# Side-chain replacements in a minibinder against a putative aldolase

The target was a putative 4-hydroxy-4-methyl-2-oxoglutarate aldolase from Nocardiopsaceae.

Target sequence: MGTAALARSGARALGTHLFPVWAGASFAGTALPVRCVPGDNLAIHVAVAQAQRGGVLVVDVAGDPEYGYVDEILAVAARMRGAAGMILDGCVRDVNAIARTGLPVVSAGVCVREAGHDAGGAVGREILMGGDPAPTRVRRGDWVVADDDGVVCLPRGQATSIVAGALEGVSRDQEVLDALSAGGSTLDLLDLDPSRVTGWEGSTTANERQGRGPVSRVN

Starting binder sequence: SNGLAKLKRMVYESYLRGSFTKEEIYEMMRILRAFTAEEAKQFREFALVIKDLLIDALLKNPSDMARFAVLIVVDGLIETATEIIEDDERRRGN

Predicted complex (target, then binder):
Amino acid sequence: MGTAALARSGARALGTHLFPVWAGASFAGTALPVRCVPGDNLAIHVAVAQAQRGGVLVVDVAGDPEYGYVDEILAVAARMRGAAGMILDGCVRDVNAIARTGLPVVSAGVCVREAGHDAGGAVGREILMGGDPAPTRVRRGDWVVADDDGVVCLPRGQATSIVAGALEGVSRDQEVLDALSAGGSTLDLLDLDPSRVTGWEGSTTANERQGRGPVSRVN
Amino acid sequence: SNGLAKLKRMVYESYLRGSFTKEEIYEMMRILRAFTAEEAKQFREFALVIKDLLIDALLKNPSDMARFAVLIVVDGLIETATEIIEDDERRRGN
């Protein structure tokens, strides 16, 4: 079960432009929302000092993403606090050093430009992450989950039901996968209509084979 | 009580196995919602220990997607137990 299964069950995506900083960076934890002043990371420093073990910093950089808001020092500090990871709608720097810390980080990219650390911001206040199709609210204590497919938010009050639905979806997917291993076709197993697609050769041979719509074999 | 012991066993076994079924999630919630405030306090104390162990395991191996689903559900059980305790405190005027 991963972010794709959670999204199918109601978890909200935080943005397709957010990627793991290093391969296989994945995590789940309760959100600590952070709002930076553009180009400044003082709020991130404060949030790390207040991070709870197993928590995830979720950082909004107020639409100015092209600074390295998180570097090696902040990644080490967060790891020492026991943070499960970071999500930021801004860039990082020191990618190899961050990877070596083992701290999972999801970011909008990589940028060598250093952020200031003299302004302000907010820690713990609700933020909006610029998700597609729409921004998603992230509140303190919401669950956030990241893997190679993306980043999702589960509102705290819905998290258990979303997980339950995701487990059901994974079980159904496994039944289809087992049927494929036994020689089934996705057209049949998913009851798809291939006649809507130009070049479907089944319609060319329909006279020779009793061509019919797929029949579900889940009984 | 029988319900308290059963719920703790279900949570502990799921922690060891690293997985839940949807049916187990619903059964655990059903049992918990029938708890008295005292049962909820005792369960919450146990579940906080399990949550801490899950966090430790996931900090060491964060790619274990099945195990963080267990963590999310255990946290949901803790939240429900907390609501039972707080509702009782409101009724008692605390």

Every structure and outcome described here was predicted by computation, and none was measured.

## Helix 4 and the loop before helix 2

Step 1, the replacement I72L in binder helix 4, ranked worse than the starting design. Leucine lay against target W143, A159 and V163 as isoleucine had, but I25, Y26 and M29 of binder helix 2 lost their contacts with target A164 and T160. The altered branching may have changed how the neighboring helix sat.

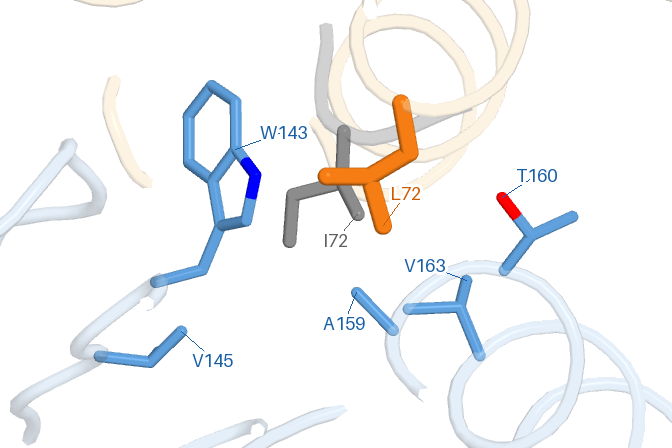
I72L, with the old side chain in gray, the new one in orange, and target residues including W143, A159 and V163 in blue. These views use one predicted model apiece and draw its polar contacts as dashes; the discussion ignores those that don't recur across predictions.

Step 2 made F20I in the loop before helix 2, and the variant ranked higher, becoming the current lead. Both side chains only grazed target L167. Elsewhere, binder A69 gained contact with target M1, while binder V73 eased away from target V163. These small shifts did not clearly explain the gain.

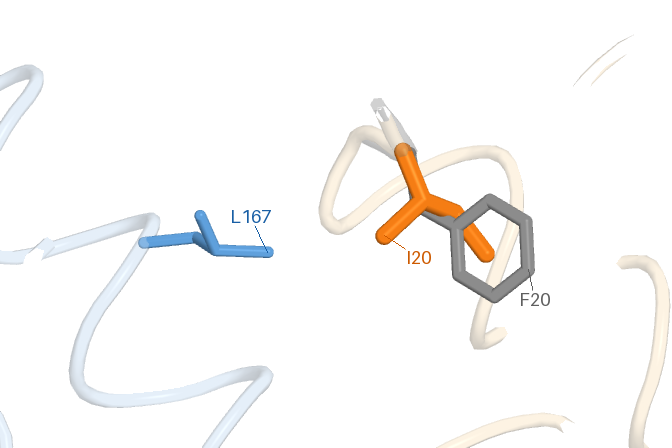
F20I beside target L167.

In step 3, V73Y in helix 4 was disfavored by the calculation. Valine had only brushed target T160 and V163, whereas tyrosine rested on both and hydrogen-bonded to the backbone of A164. Binder M65 and F68 also gained contacts, but binder I25 and Y26 lost target A164, and binder L59 lost target G82. The large ring may have displaced helix 2.

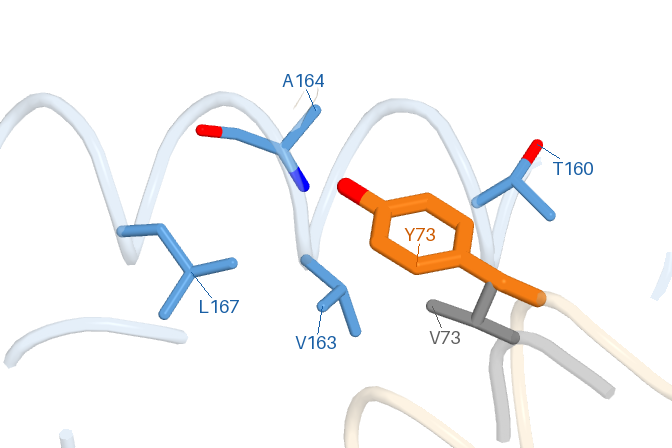
V73Y with target T160, V163, A164 and L167.

## Helices 3 and 4 along the target's loops and strands

Step 4 combined I55Y in helix 3 with E79W in helix 4 and came out behind the current lead. Binder position 55 moved its contact from target R53 to G54. Tryptophan still touched target R156 but could not form glutamate's salt bridge, and binder L59 left target G82 and A84. Either replacement could have been responsible.

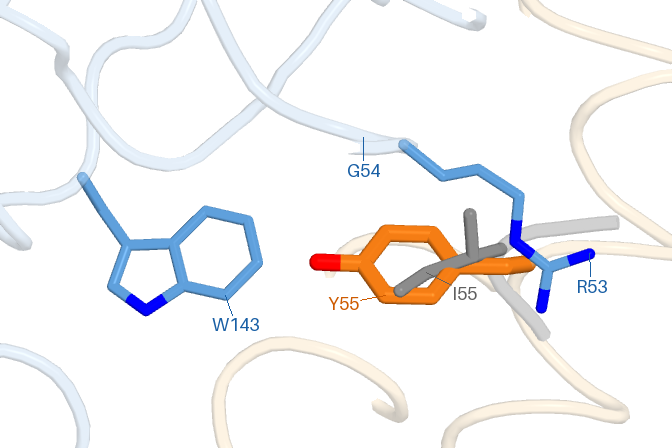
I55Y with target R53, G54 and W143.

Step 5, I55V, ranked about level with the current lead and was not kept. Valine leaned on target R53 just as isoleucine had, suggesting that a smaller branched side chain sufficed there.

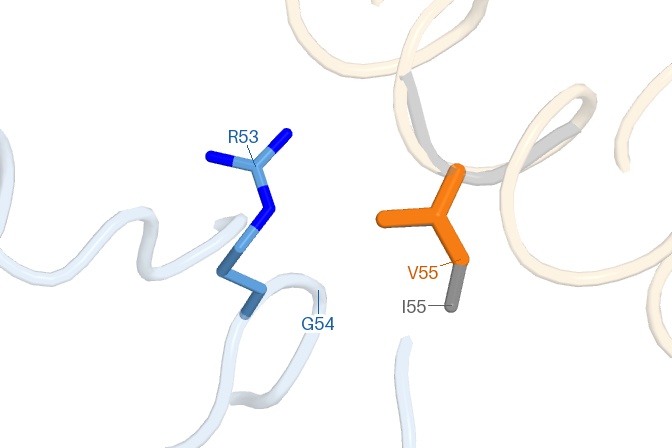
I55V beside target R53 and G54.

Step 6 paired T21F, in the loop before helix 2, with I72S in helix 4. The ranking hardly moved, and neither was retained. Binder position 21 stayed at the fringe of target L167. Serine kept contact with target W143 but gave up A159 and V163, while binder M65 and F68 picked up target M1 amid other shifts. A small residue at 72 was thus tolerated, at least alongside T21F.

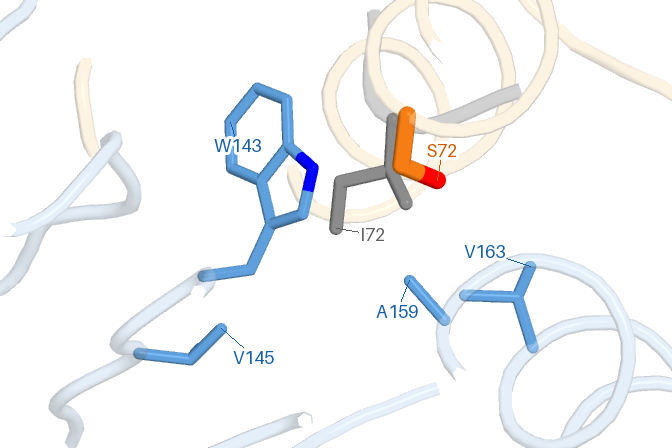
I72S with target W143, V145, A159 and V163.

In step 7, the helix 3 replacements D56E and L59N were together inferior by the score. Binder position 56 lost its salt bridge to target R53. Leucine at 59 had covered target G82 and A84, but asparagine made only glancing contact near that loop. A polar amide may have suited this small-residue surface poorly, although this step could not separate the two effects.

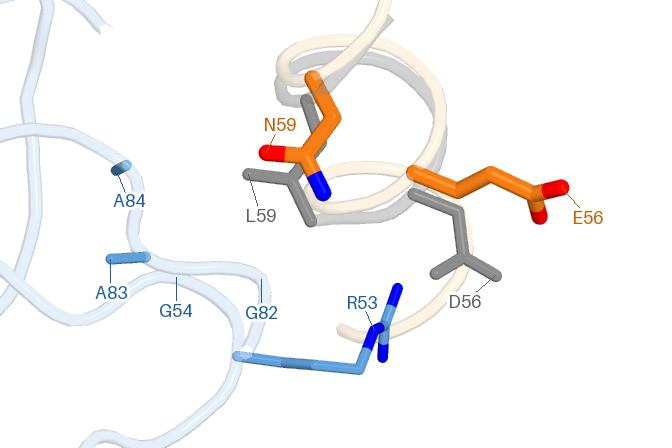
L59N and D56E with target R53, G82, A83 and A84.

Step 8 reversed a charge in helix 4 with D75R, which ranked lower. Aspartate had made a hydrogen bond to target W143 and a salt bridge to target R156. Arginine still lay against W143 but made neither bond, and its positive charge was probably unwelcome near R156.

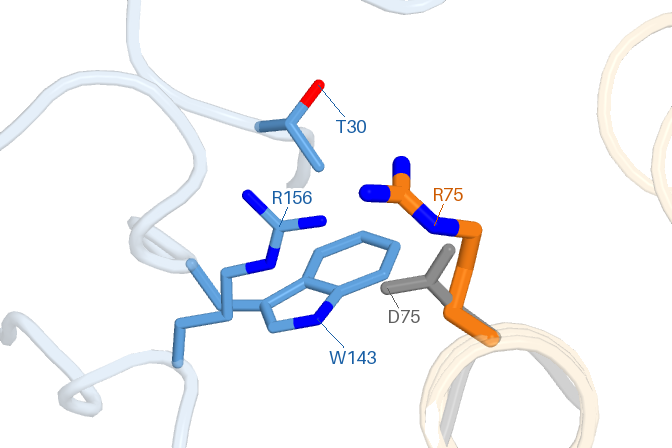
D75R with target T30, W143 and R156.

Step 9 made D56E alone and roughly tied with the current lead, which stayed in place. Glutamate preserved the salt bridge to target R53 despite its extra length. This pointed to L59N, alone or in combination with D56E, as the source of the loss in step 7.

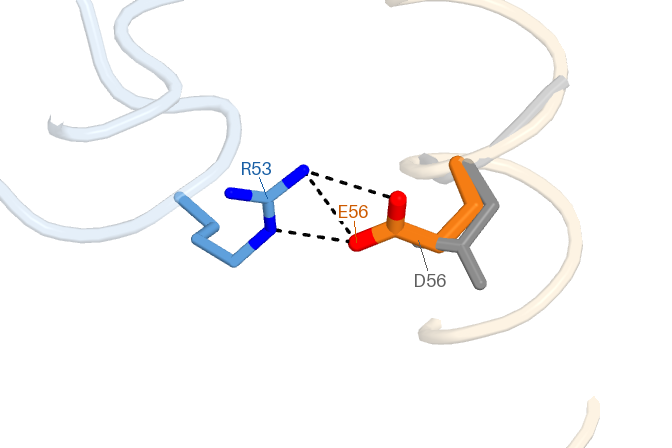
D56E beside target R53.

## Helices 2 and 4 against the target helix

With K22R in helix 2, step 10 left the ranking essentially unchanged, so lysine stayed. Arginine reproduced lysine's salt bridge to target E168 and added contact with A164, without evident benefit.

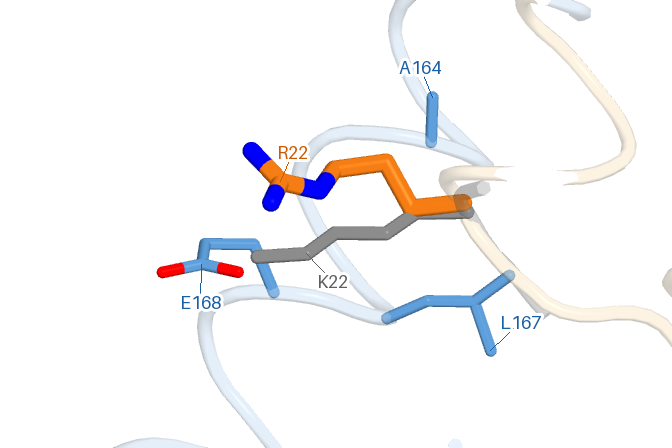
K22R with target A164, L167 and E168.

Step 11 joined I25S in helix 2 to I72R in helix 4 and ranked far worse. Binder I25 had rested on target A164, and binder I72 on target W143, A159 and V163. The variant could not be placed reliably, so its contacts were unknown. Forcing a long, charged side chain into a nonpolar patch was a plausible cause, but I25S may also have contributed.

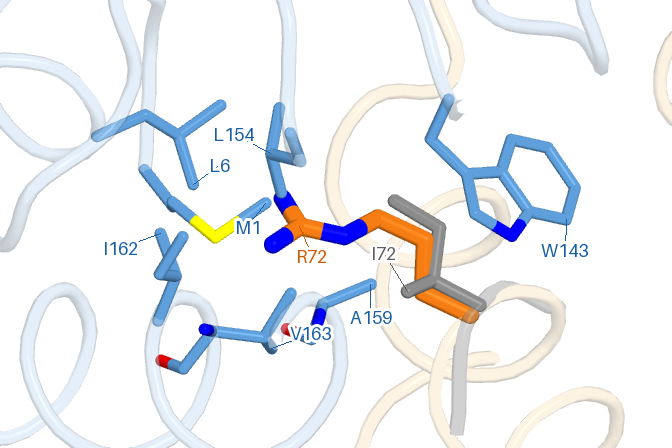
I72R laid onto the earlier design's pose, with target residues including W143, A159 and V163.

Step 12, I72W alone, also came out far behind in the prediction. Tryptophan kept target W143 and V163, lost A159, and reached M1, L6, A28, V145 and L154. Binder I25 and V73 gained contacts, while L59, A69 and E79 each lost one. Touching more of the target did not help, perhaps because the site had too little room for the ring without distorting the surrounding fit.

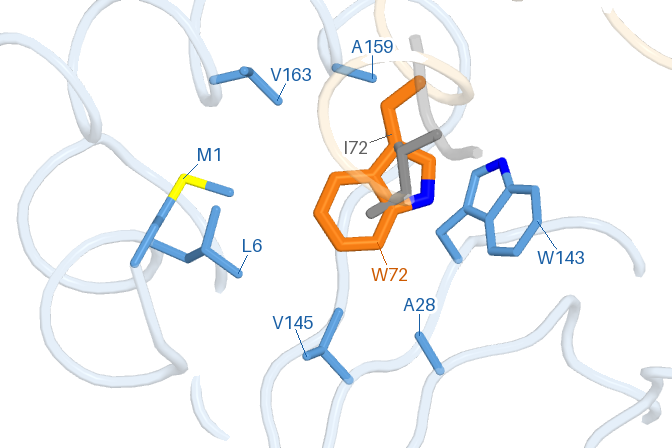
I72W with target M1, L6, A28, W143, V145, A159 and V163.

Step 13 combined K22A in helix 2 with F68A in helix 4. The calculation favored the pair, and both joined F20I in the current lead. Alanine at 22 gave up the salt bridge but sat against target A164 and E168, and binder Y26 now contacted and hydrogen-bonded to E168. Binder F68 had lain on target F27 and A28, whereas alanine scarcely reached A28. Smaller side chains may have let the helices settle more comfortably, but neither replacement could be credited separately.

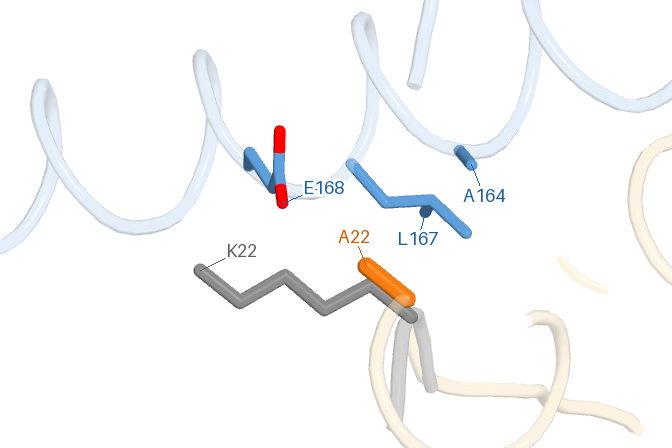
K22A with target A164, L167 and E168.

## The surfaces around target E168, R53 and W143

Step 14 introduced Y26H in helix 2 and S63G in the loop before helix 4. It ranked on a par with the current lead and was not carried forward. Histidine kept the hydrogen bond to target E168 but lost tyrosine's broader contact with A164 and E168. Binder position 63 remained only marginally in touch with target S26.

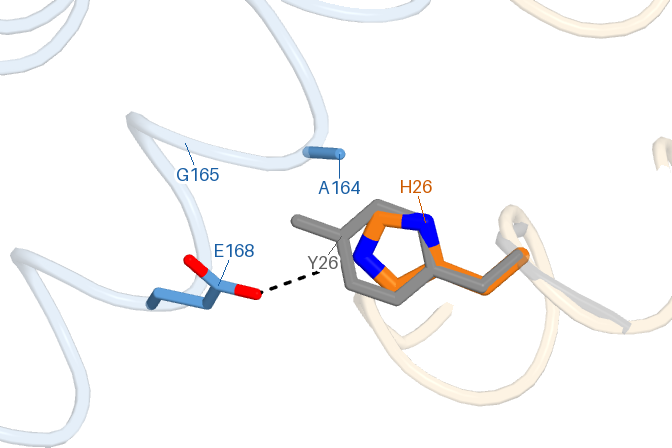
Y26H with target A164, G165 and E168.

In step 15, D56Y in helix 3 together with L71D in helix 4 was strongly disfavored. The pair removed both the acid that had bridged to target R53 and the leucine that had rested on target W143. No dependable arrangement of the complex emerged. Losing a charge pair or putting a carboxylate against an aromatic surface could each have been costly.

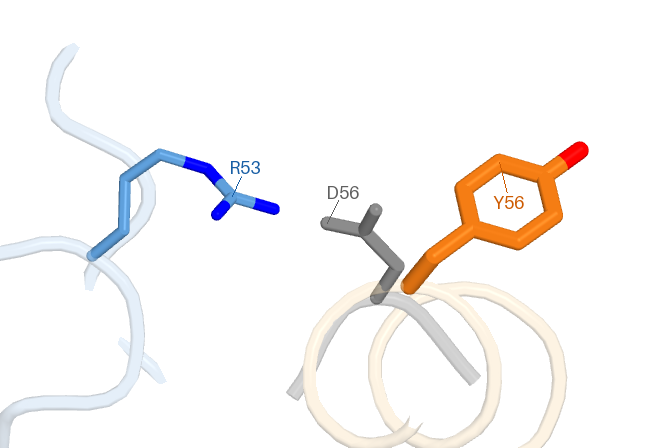
D56Y laid onto the earlier design's pose, beside target R53.

Step 16, D56M in helix 3 with G76H in helix 4, ranked far lower. The binder adopted a different pose, with methionine against target A28 and W143 in place of aspartate's salt bridge to R53. Glycine had just skimmed target T160, and histidine found no consistent partner. The lost charge, the added bulk or both may have unsettled the original arrangement.

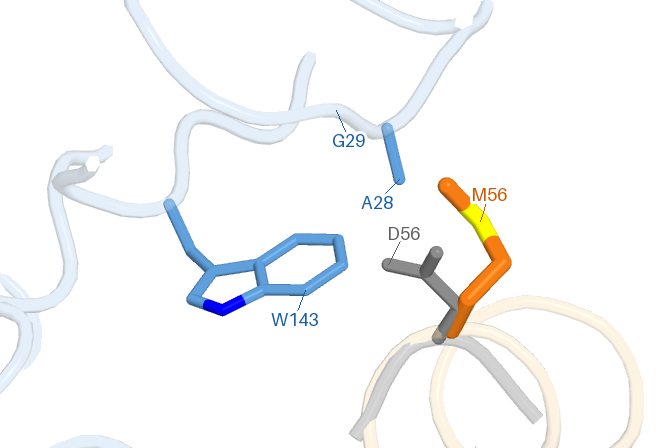
D56M with the old binder laid onto the new pose, showing target A28, G29 and W143.

## The interface as a whole

The best design was the lead from step 13, carrying F20I, K22A and F68A. It ranked far better than the start, and its interface was predicted with confidence.

Final binder sequence: SNGLAKLKRMVYESYLRGSITAEEIYEMMRILRAFTAEEAKQFREFALVIKDLLIDALLKNPSDMARAAVLIVVDGLIETATEIIEDDERRRGN

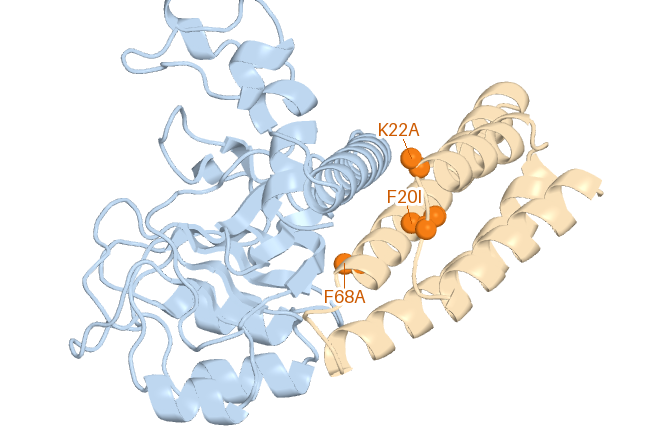
The final complex, with the target in pale blue, the binder in pale orange, and the side chains changed by F20I, K22A and F68A as orange spheres.

The predictions favored a nonpolar center of moderate bulk, with binder L71 and I72 against target W143, and I72 also reaching A159 and V163. Isoleucine at 72 outranked leucine and tryptophan, although serine was tolerated in one pair. On helix 3, isoleucine or valine suited position 55, and leucine appeared preferable at 59, beside target A84. On helix 2, binder A22, I25, Y26 and M29 lined target T160, A164 and E168, with tyrosine or histidine at 26 supplying a hydrogen bond. Isoleucine at 20 was favored, as were alanines at 22 and 68 taken together.

Around this center, the preferred designs held acidic side chains: binder aspartate or glutamate at 56 for target R53, binder D75 for a hydrogen bond to target W143, and binder E79 for target R156. Every variant that gave up one of these acids ranked lower, though only D75R isolated the effect. The predictions also argued against large aromatic rings at 72 and 73 and, on the less direct evidence of paired replacements, against charge at 71 or 72.